# Designing a nanobody against a Flavobacterium columnare immunity-domain protein

The target is an Immunity protein 35 domain-containing protein from Flavobacterium columnare, possibly just one domain of the full protein. Its binding site includes strand residues I27 to K34 and I39 to S41, the loop residue P62, and helical residues such as I48, D49, L81 and E82. Strands can offer a binder backbone hydrogen bonds as well as side chains to pack against.

Target sequence: MLTDQEMLKVAERYLEKRKGTKTIDVIIEGIYKKPYGNIYSYQSKDYIDTGNFNKSLVGNAPFLVEKETGRVVQFSTSTILEEEIKAYENGTIGKSLDLYWYPDEDRFDYK

Starting nanobody: EVQLVESGGGVVQPGGSLRLSCVASRITVSFNTMAWYRQTPGNQRDWLATINSRGNIDYADSVKGRFTVSRDNAKNTVYLQMNSLRPEDTALYYCRDMPFNYWGQGTLVTVSS

Predicted starting complex, target first:
Amino acid sequence: MLTDQEMLKVAERYLEKRKGTKTIDVIIEGIYKKPYGNIYSYQSKDYIDTGNFNKSLVGNAPFLVEKETGRVVQFSTSTILEEEIKAYENGTIGKSLDLYWYPDEDRFDYK
Amino acid sequence: EVQLVESGGGVVQPGGSLRLSCVASRITVSFNTMAWYRQTPGNQRDWLATINSRGNIDYADSVKGRFTVSRDNAKNTVYLQMNSLRPEDTALYYCRDMPFNYWGQGTLVTVSS
């Protein structure tokens, strides 16, 4: 069972992994707590540091860090967050090549 | 689900003051970027103020100097202190969780002589 701080560290590692060669720095902007883990939203570091709304991102989908395993589940931008949460909770979340990230193995998977 | 509950609205004379509260569940107001908006009938919601985890606060020009955002982390609550109220401040006031785009139900402020 991961603590809130441990899940946050996984979330930060995931953002670093996903950044790759992109030039825009991002950081965690929000935490939405669930019994099974925490859902994280991210935003442009420049916007968060300065308050300059013109630096804010759009189309940046949240992701879940599972409390028991630290597995990351990336929500889609194609539907609203509540529908993605329902799909995850009901076991009907849509598959994609990057749906899951396993932090201990540094491995993406769809199952 | 996230719930945001605004309160503190009411009727006040021009020049008066009110403090609005927004109590949140499932999100942490000290971490999440939170905002205040207001709406008059037939119009879009107007942004008023934003506060983020770094303590950066930004205000719309129309309220700068009169309205102040603050928070109480222990109560998971965001406040909007409204001073020098004018009739044009009459509106339904909303709290918004920006990262996940959740809204409260609104609290009505009426500024009337």

Residues are numbered sequentially along each chain, not by an antibody scheme. All structures and binding effects here are predicted from computer models, not measured. Each round makes replacements in the nanobody and compares the result with the parent, the best design so far.

## Round 1: N32Y/F100L/Y102T

In CDR1, N32 rests on target G30 and hydrogen-bonds to the backbone of target I31. In CDR3, F100 lies in a largely hydrophobic patch formed by target G30, I31, Y32, I39, Y40, S41, P62 and L81. Nearby, Y102 packs against target Y32 and hydrogen-bonds to target E82.

The variant's predicted interface is far worse than the parent's, so the starting design stays. No reliable binding pose emerges. Removing two aromatic rings and an amide could cost both packing and hydrogen bonds, but the three effects cannot be separated.

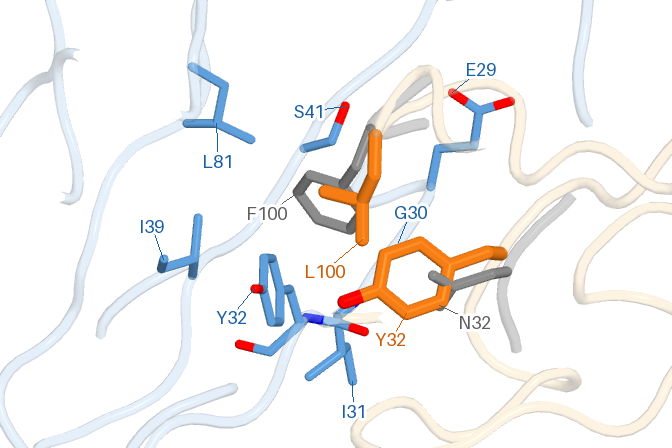
F100L and N32Y laid onto the parent's pose, with old side chains gray, new ones orange, and target residues including G30, I31, Y32 and L81 blue. The close-ups each come from a single predicted structure, whose polar contacts are dashed; the description keeps to bonds found in a majority of the models.

## Round 2: I27N/D58N/F100D

The binder's I27, in CDR1, packs against target Y32. D58, in CDR2, only grazes target G51, and F100 fills the hydrophobic patch.

This variant is dropped, as it is predicted to bind far worse. Its placement on the target is uncertain. Burying aspartate among nonpolar side chains is generally costly, making F100D a plausible culprit, though it is not tested alone.

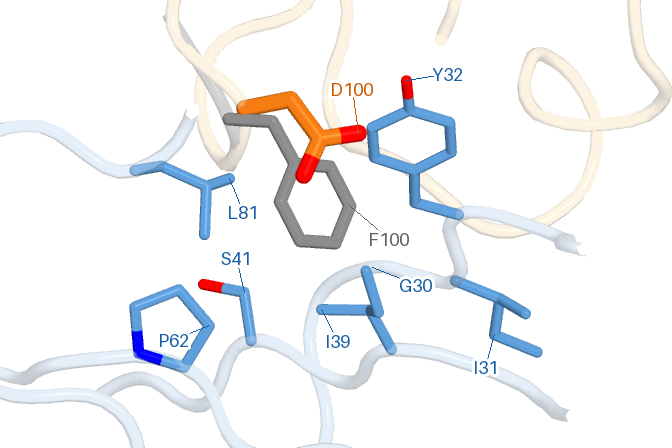
F100D laid onto the parent's pose, near target I31, Y32, I39, P62 and L81.

## Round 3: F31T

The binder's F31, in CDR1, lies along the target strand from I28 through E29 and G30 to I31.

The replacement reduces predicted affinity and is not kept. Threonine packs only against target I31. It is probably too short to cover the stretch that the phenyl ring spans.

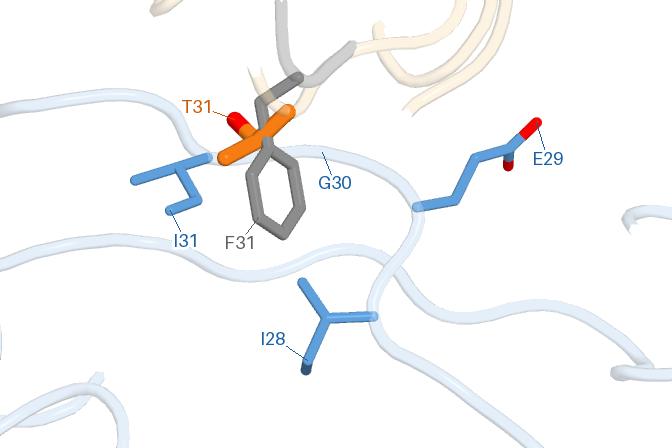
F31T beside target I28, E29, G30 and I31.

## Round 4: N56L

N56, in CDR2, hydrogen-bonds to the backbone of target I48 and D49.

With N56L, predicted binding stays about where it was, and the parent is retained. Leucine cannot make those bonds and only brushes the same residues. The bonds apparently add little, perhaps because water can satisfy these groups equally well. A hydrogen bond in a model is not necessarily an important one.

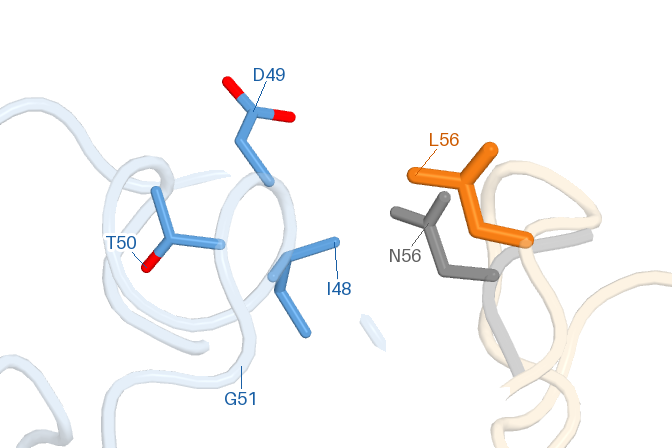
N56L near target I48, D49, T50 and G51.

## Round 5: T28E/N32D/F100L

The binder's T28, in CDR1, has only glancing contact with target I31 and K33. N32 bonds to the target backbone, and F100 occupies its patch.

The computed effect on binding is a large reduction, so the parent stands. The model finds no convincing pose. Aspartate matches asparagine in size but cannot donate a side-chain hydrogen bond, and leucine covers less surface than phenylalanine. Either could matter, as could the charge added at 28.

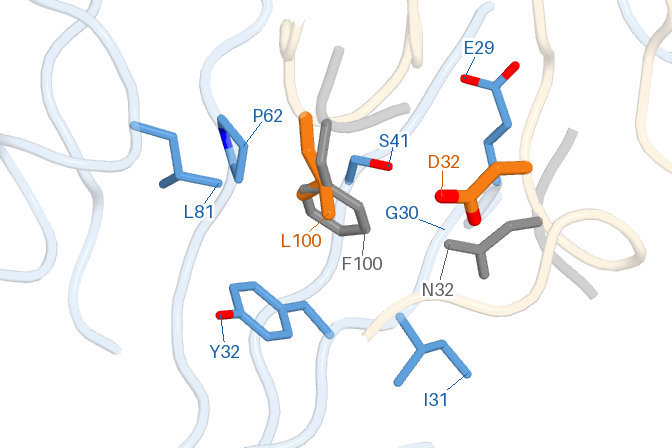
F100L and N32D near target G30, I31, Y32 and L81.

## Round 6: F31I/T50A/F100N

F31 covers target I28 to I31, and F100 sits in the neighboring patch. The binder's T50, in CDR2, is barely in contact with target Y47.

Predicted affinity turns out lower, and the variant is set aside. The nanobody also docks differently. Its new I31 takes over much of the F100 patch and makes a backbone hydrogen bond to target S41. A50 packs against target F53, while N100 moves to target I80 and L81 and bonds to the backbone of T79. This rearrangement suggests that the patch prefers a hydrophobic occupant, even one from another loop.

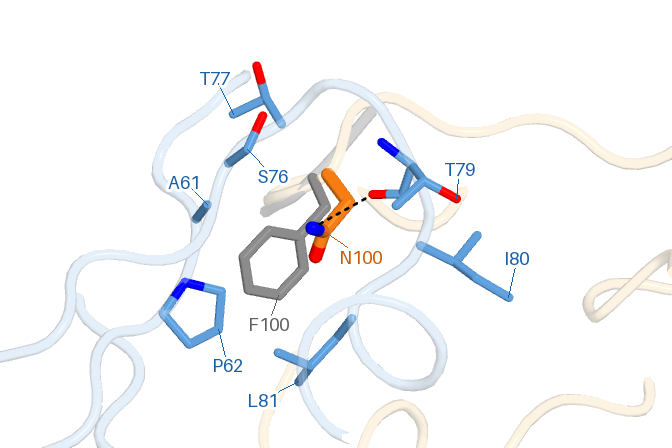
F100N, with the parent laid onto the variant's pose, near target T79, I80 and L81.

## Round 7: F31H

Histidine puts a smaller, more polar ring where F31 lies over target I28 to I31.

The modelled interface is worse than the parent's, and F31 stays. Histidine keeps contact only with target I31. Aromatic character alone seems insufficient, so the size and nonpolar face of the phenyl ring probably both count.

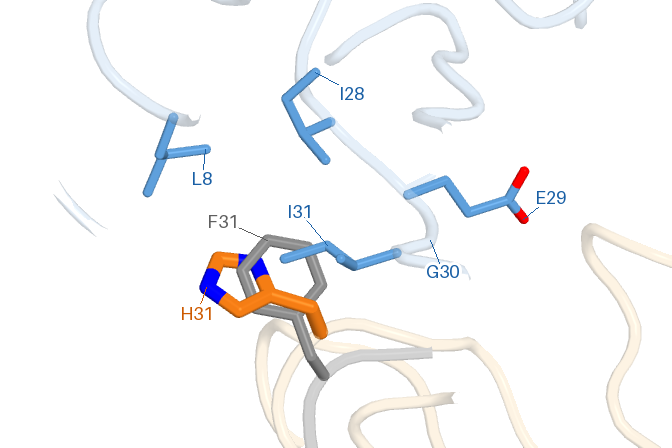
F31H beside target L8 and I28 to I31.

## Round 8: D58N

The binder's D58 sits at the rim of the interface, just touching target G51. Asparagine keeps its shape and removes its charge.

This variant is a keeper: it is predicted to bind better and becomes the parent. N58 lightly touches target T50 and G51, and the binder's R54 gains packing against target I27. These small changes do not clearly explain the gain, though losing a negative charge in the region of target D49 may help. D58N was also part of round 2, where its companions evidently masked any benefit.

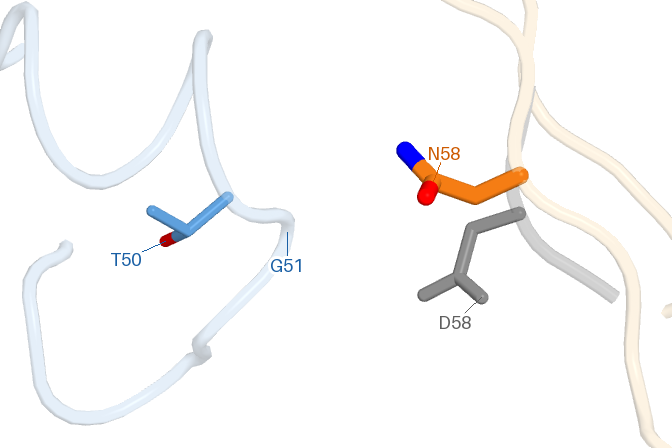
D58N near target T50 and G51.

## Round 9: F31R/N32H/N58H

F31 spans the target strand, N32 bonds to the backbone of target I31, and the newly installed N58 skims target T50 and G51.

Together these replacements sharply reduce predicted affinity, and the parent is unchanged. R31 packs only against target I31. H32 preserves the hydrogen bond, and H58 packs against target G51, but the binder's T33 loses a backbone-to-backbone bond with target E29. Reduced coverage at 31 fits the earlier rounds, although it may not account for the whole loss.

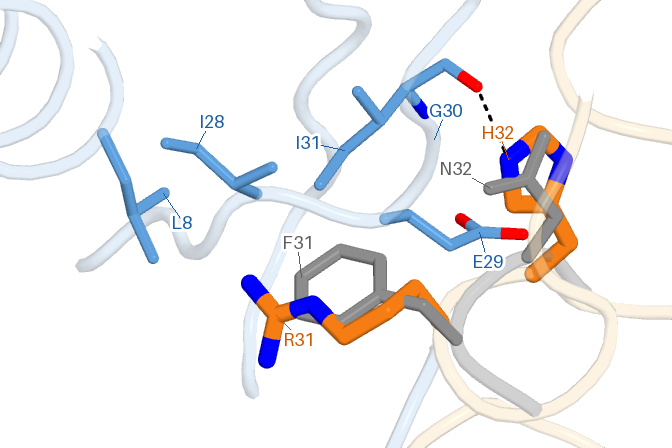
F31R and N32H beside target L8 and I28 to I31.

## Round 10: N32E

Glutamate lengthens and charges the side chain at binder position 32, where asparagine lies against target G30 and bonds to the backbone of I31.

Predicted binding falls steeply with this single replacement, which is discarded. No dependable pose remains. Glutamate cannot donate a side-chain hydrogen bond and would bring negative charge near target E29, both plausible reasons for a poor fit.

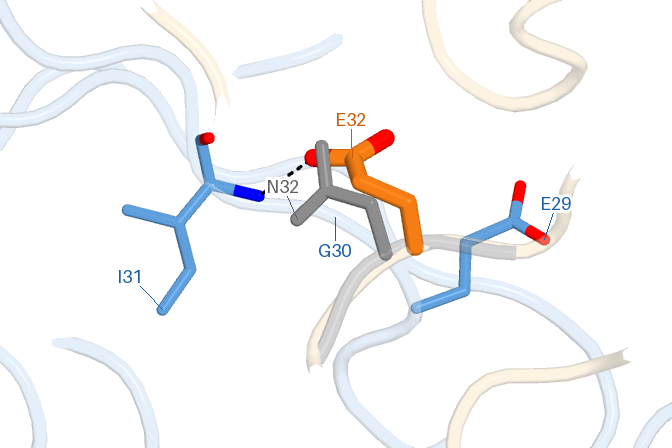
N32E near target E29, G30 and I31.

## Round 11: S53R

S53, in CDR2, makes only faint contact with target I27, I28, E29 and I48.

The computed effect is a large improvement, and S53R joins D58N in the parent. Arginine hydrogen-bonds to the backbone of target I28. Its length probably lets it reach a partner that serine cannot, and its charge may suit the neighborhood of target E29. The gain comes even though binder T33 loses its backbone bond to target E29 and binder R54 stops packing against target I27.

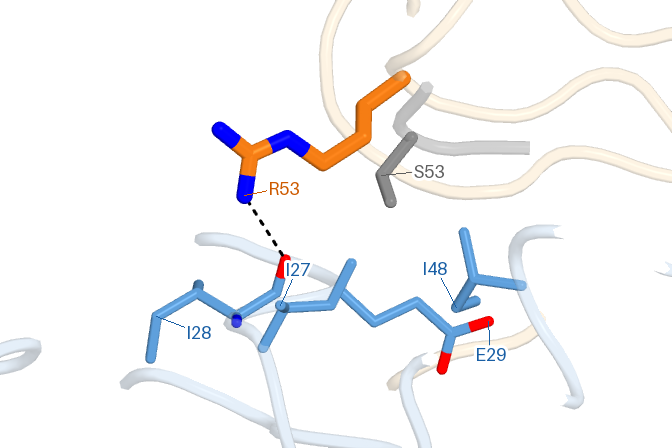
S53R among target I27, I28, E29 and I48.

## Round 12: F31V

Valine offers a small, branched hydrophobic group in place of the F31 ring that covers target I28 to I31.

Predicted affinity comes out lower, so the parent keeps F31. Valine touches target G30 and I31 but misses I28 and E29, and the binder's P99 loses its backbone hydrogen bond to target S41. Hydrophobicity without reach appears inadequate, and the change seems to disturb CDR3 too.

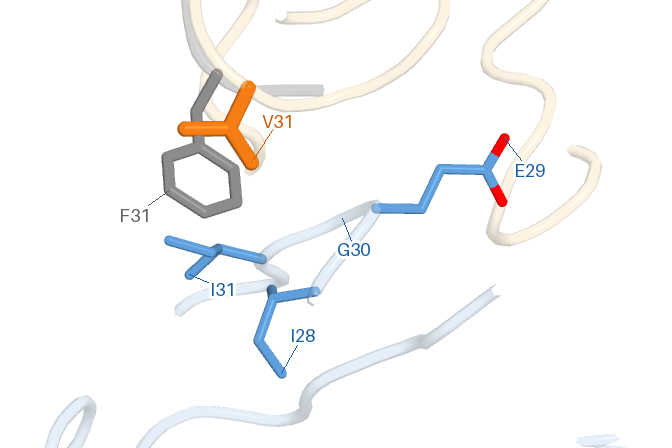
F31V beside target I28, E29, G30 and I31.

## Round 13: R26Q/R54I/N58Q

R26, in CDR1, packs against target Y32 and pairs backbone to backbone with target K33. R54, in CDR2, forms a salt bridge with target D49 but also lies near the positive charge of target K45. N58 just reaches target G51.

The predicted interface is better than the parent's, and all three replacements are carried forward. Q26 keeps both of the arginine's contacts, I54 packs against target I48 and D49, and Q58 remains peripheral. Nonpolar packing and relief of charge repulsion may outweigh the lost salt bridge, but no single replacement can be given the credit.

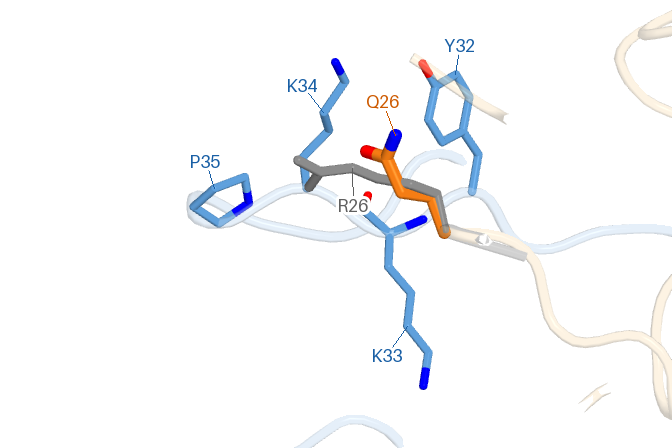
R26Q beside target Y32, K33, K34 and P35.

## Round 14: F31T

Threonine is tried at 31 in the current parent, where F31 reaches target L8 as well as I28 to I31.

The variant is predicted to bind worse and is dropped. As in round 3, threonine packs only against target I31, and here the bond from binder P99 to target S41 also disappears. The gains elsewhere do not seem to make the ring dispensable.

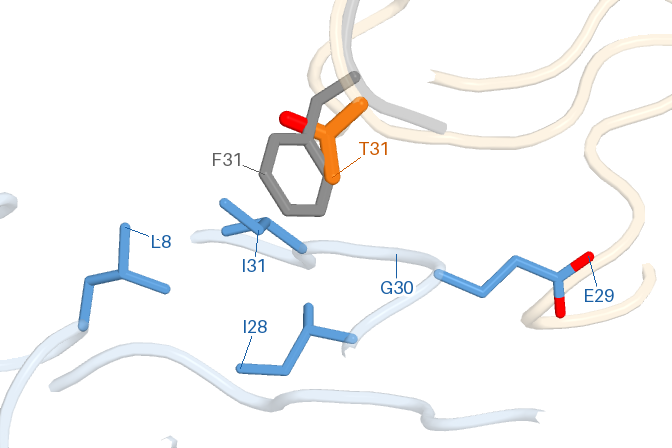
F31T beside target L8 and I28 to I31.

## Round 15: N32Y

Tyrosine is now the sole replacement, at the position where binder N32 meets target G30 and the backbone of I31.

It greatly reduces expected affinity, and N32 is retained. The model cannot settle on a pose. Tyrosine is probably too bulky to sit against the strand and preserve the hydrogen bond. This replacement alone could have been enough to cause the loss in round 1.

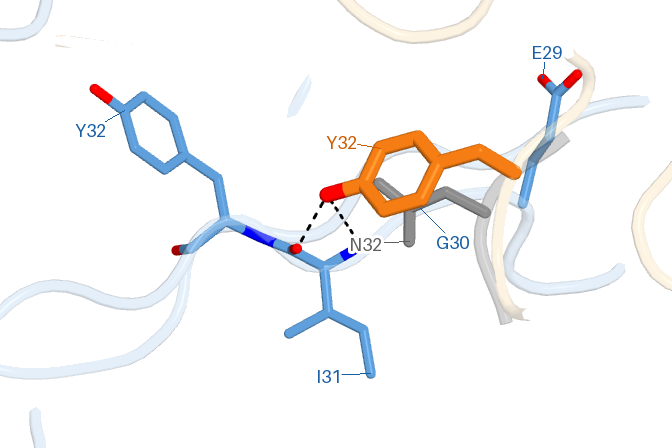
N32Y near target E29, G30, I31 and Y32.

## Round 16: I27F/F100H/Y102W

The binder's I27, F100 and Y102 all pack against target Y32. F100 also fills the wider patch, and Y102 bonds to target E82.

Predicted binding drops a long way, leaving the parent in place. There is no trustworthy pose to inspect. Larger rings at 27 and 102 may crowd target Y32, and histidine may be too polar at 100, but these remain guesses.

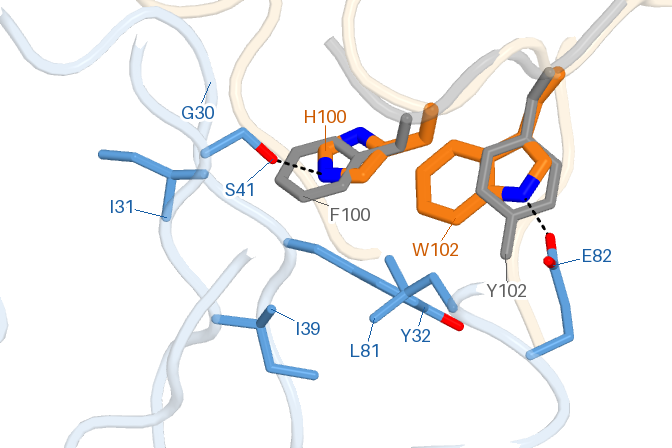
F100H and Y102W near target Y32, I39, L81 and E82.

## Round 17: N32L/T50I/F100L

N32 bonds to the target backbone and F100 fills the hydrophobic patch, while the binder's T50 has no consistent contact with the target.

The computed effect is a large reduction, and the variant is not adopted. Its docking is again unresolved. Leucine at 32 cannot make the side-chain hydrogen bond, and leucine at 100 may underfill the patch, though their contributions cannot be separated from that of T50I.

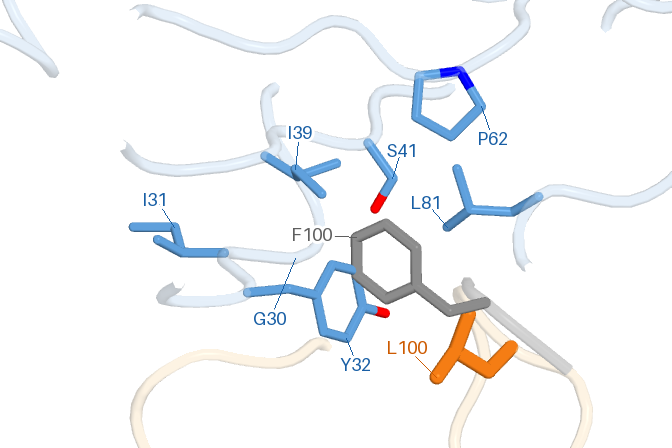
F100L near target I31, Y32, I39, P62 and L81.

## The resulting design

The best design is the parent from round 13, which carries R26Q/S53R/R54I/D58Q relative to the start. It is predicted to bind far better than the starting nanobody, and its interface is modelled with confidence.

Final sequence: EVQLVESGGGVVQPGGSLRLSCVASQITVSFNTMAWYRQTPGNQRDWLATINRIGNIQYADSVKGRFTVSRDNAKNTVYLQMNSLRPEDTALYYCRDMPFNYWGQGTLVTVSS

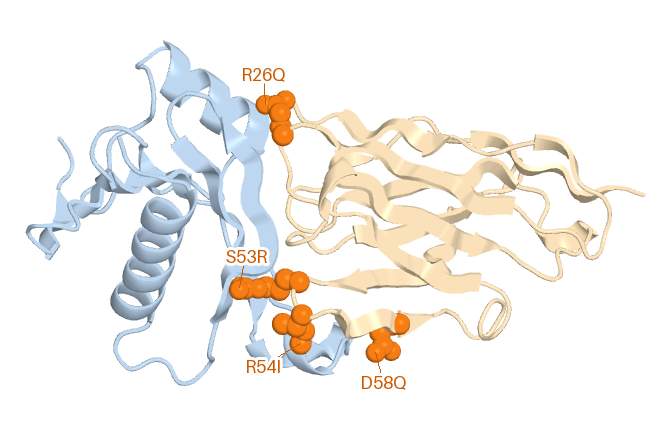
The whole final complex, with the target pale blue, the nanobody pale orange, and side chains that differ from the start as orange spheres.

## What this target wants from a binder

The predictions favor a large nonpolar ring at binder position 31, covering the target strand around G30, and a compact amide at 32 that bonds to the backbone of target I31. They also favor keeping F100 in its hydrophobic patch, with binder I27 and Y102 against target Y32. That evidence is less direct, because these three are only ever changed alongside other residues.

In CDR2, the models favor arginine at 53, reaching the backbone of target I28, and a neutral amide over aspartate at 58. Glutamine at 26 and isoleucine at 54 are supported as part of a combination, while position 56 tolerates leucine.

The changes to avoid, on these predictions, are smaller or more polar residues at 31, a bulky ring or an acid at 32, and combinations that give up F100.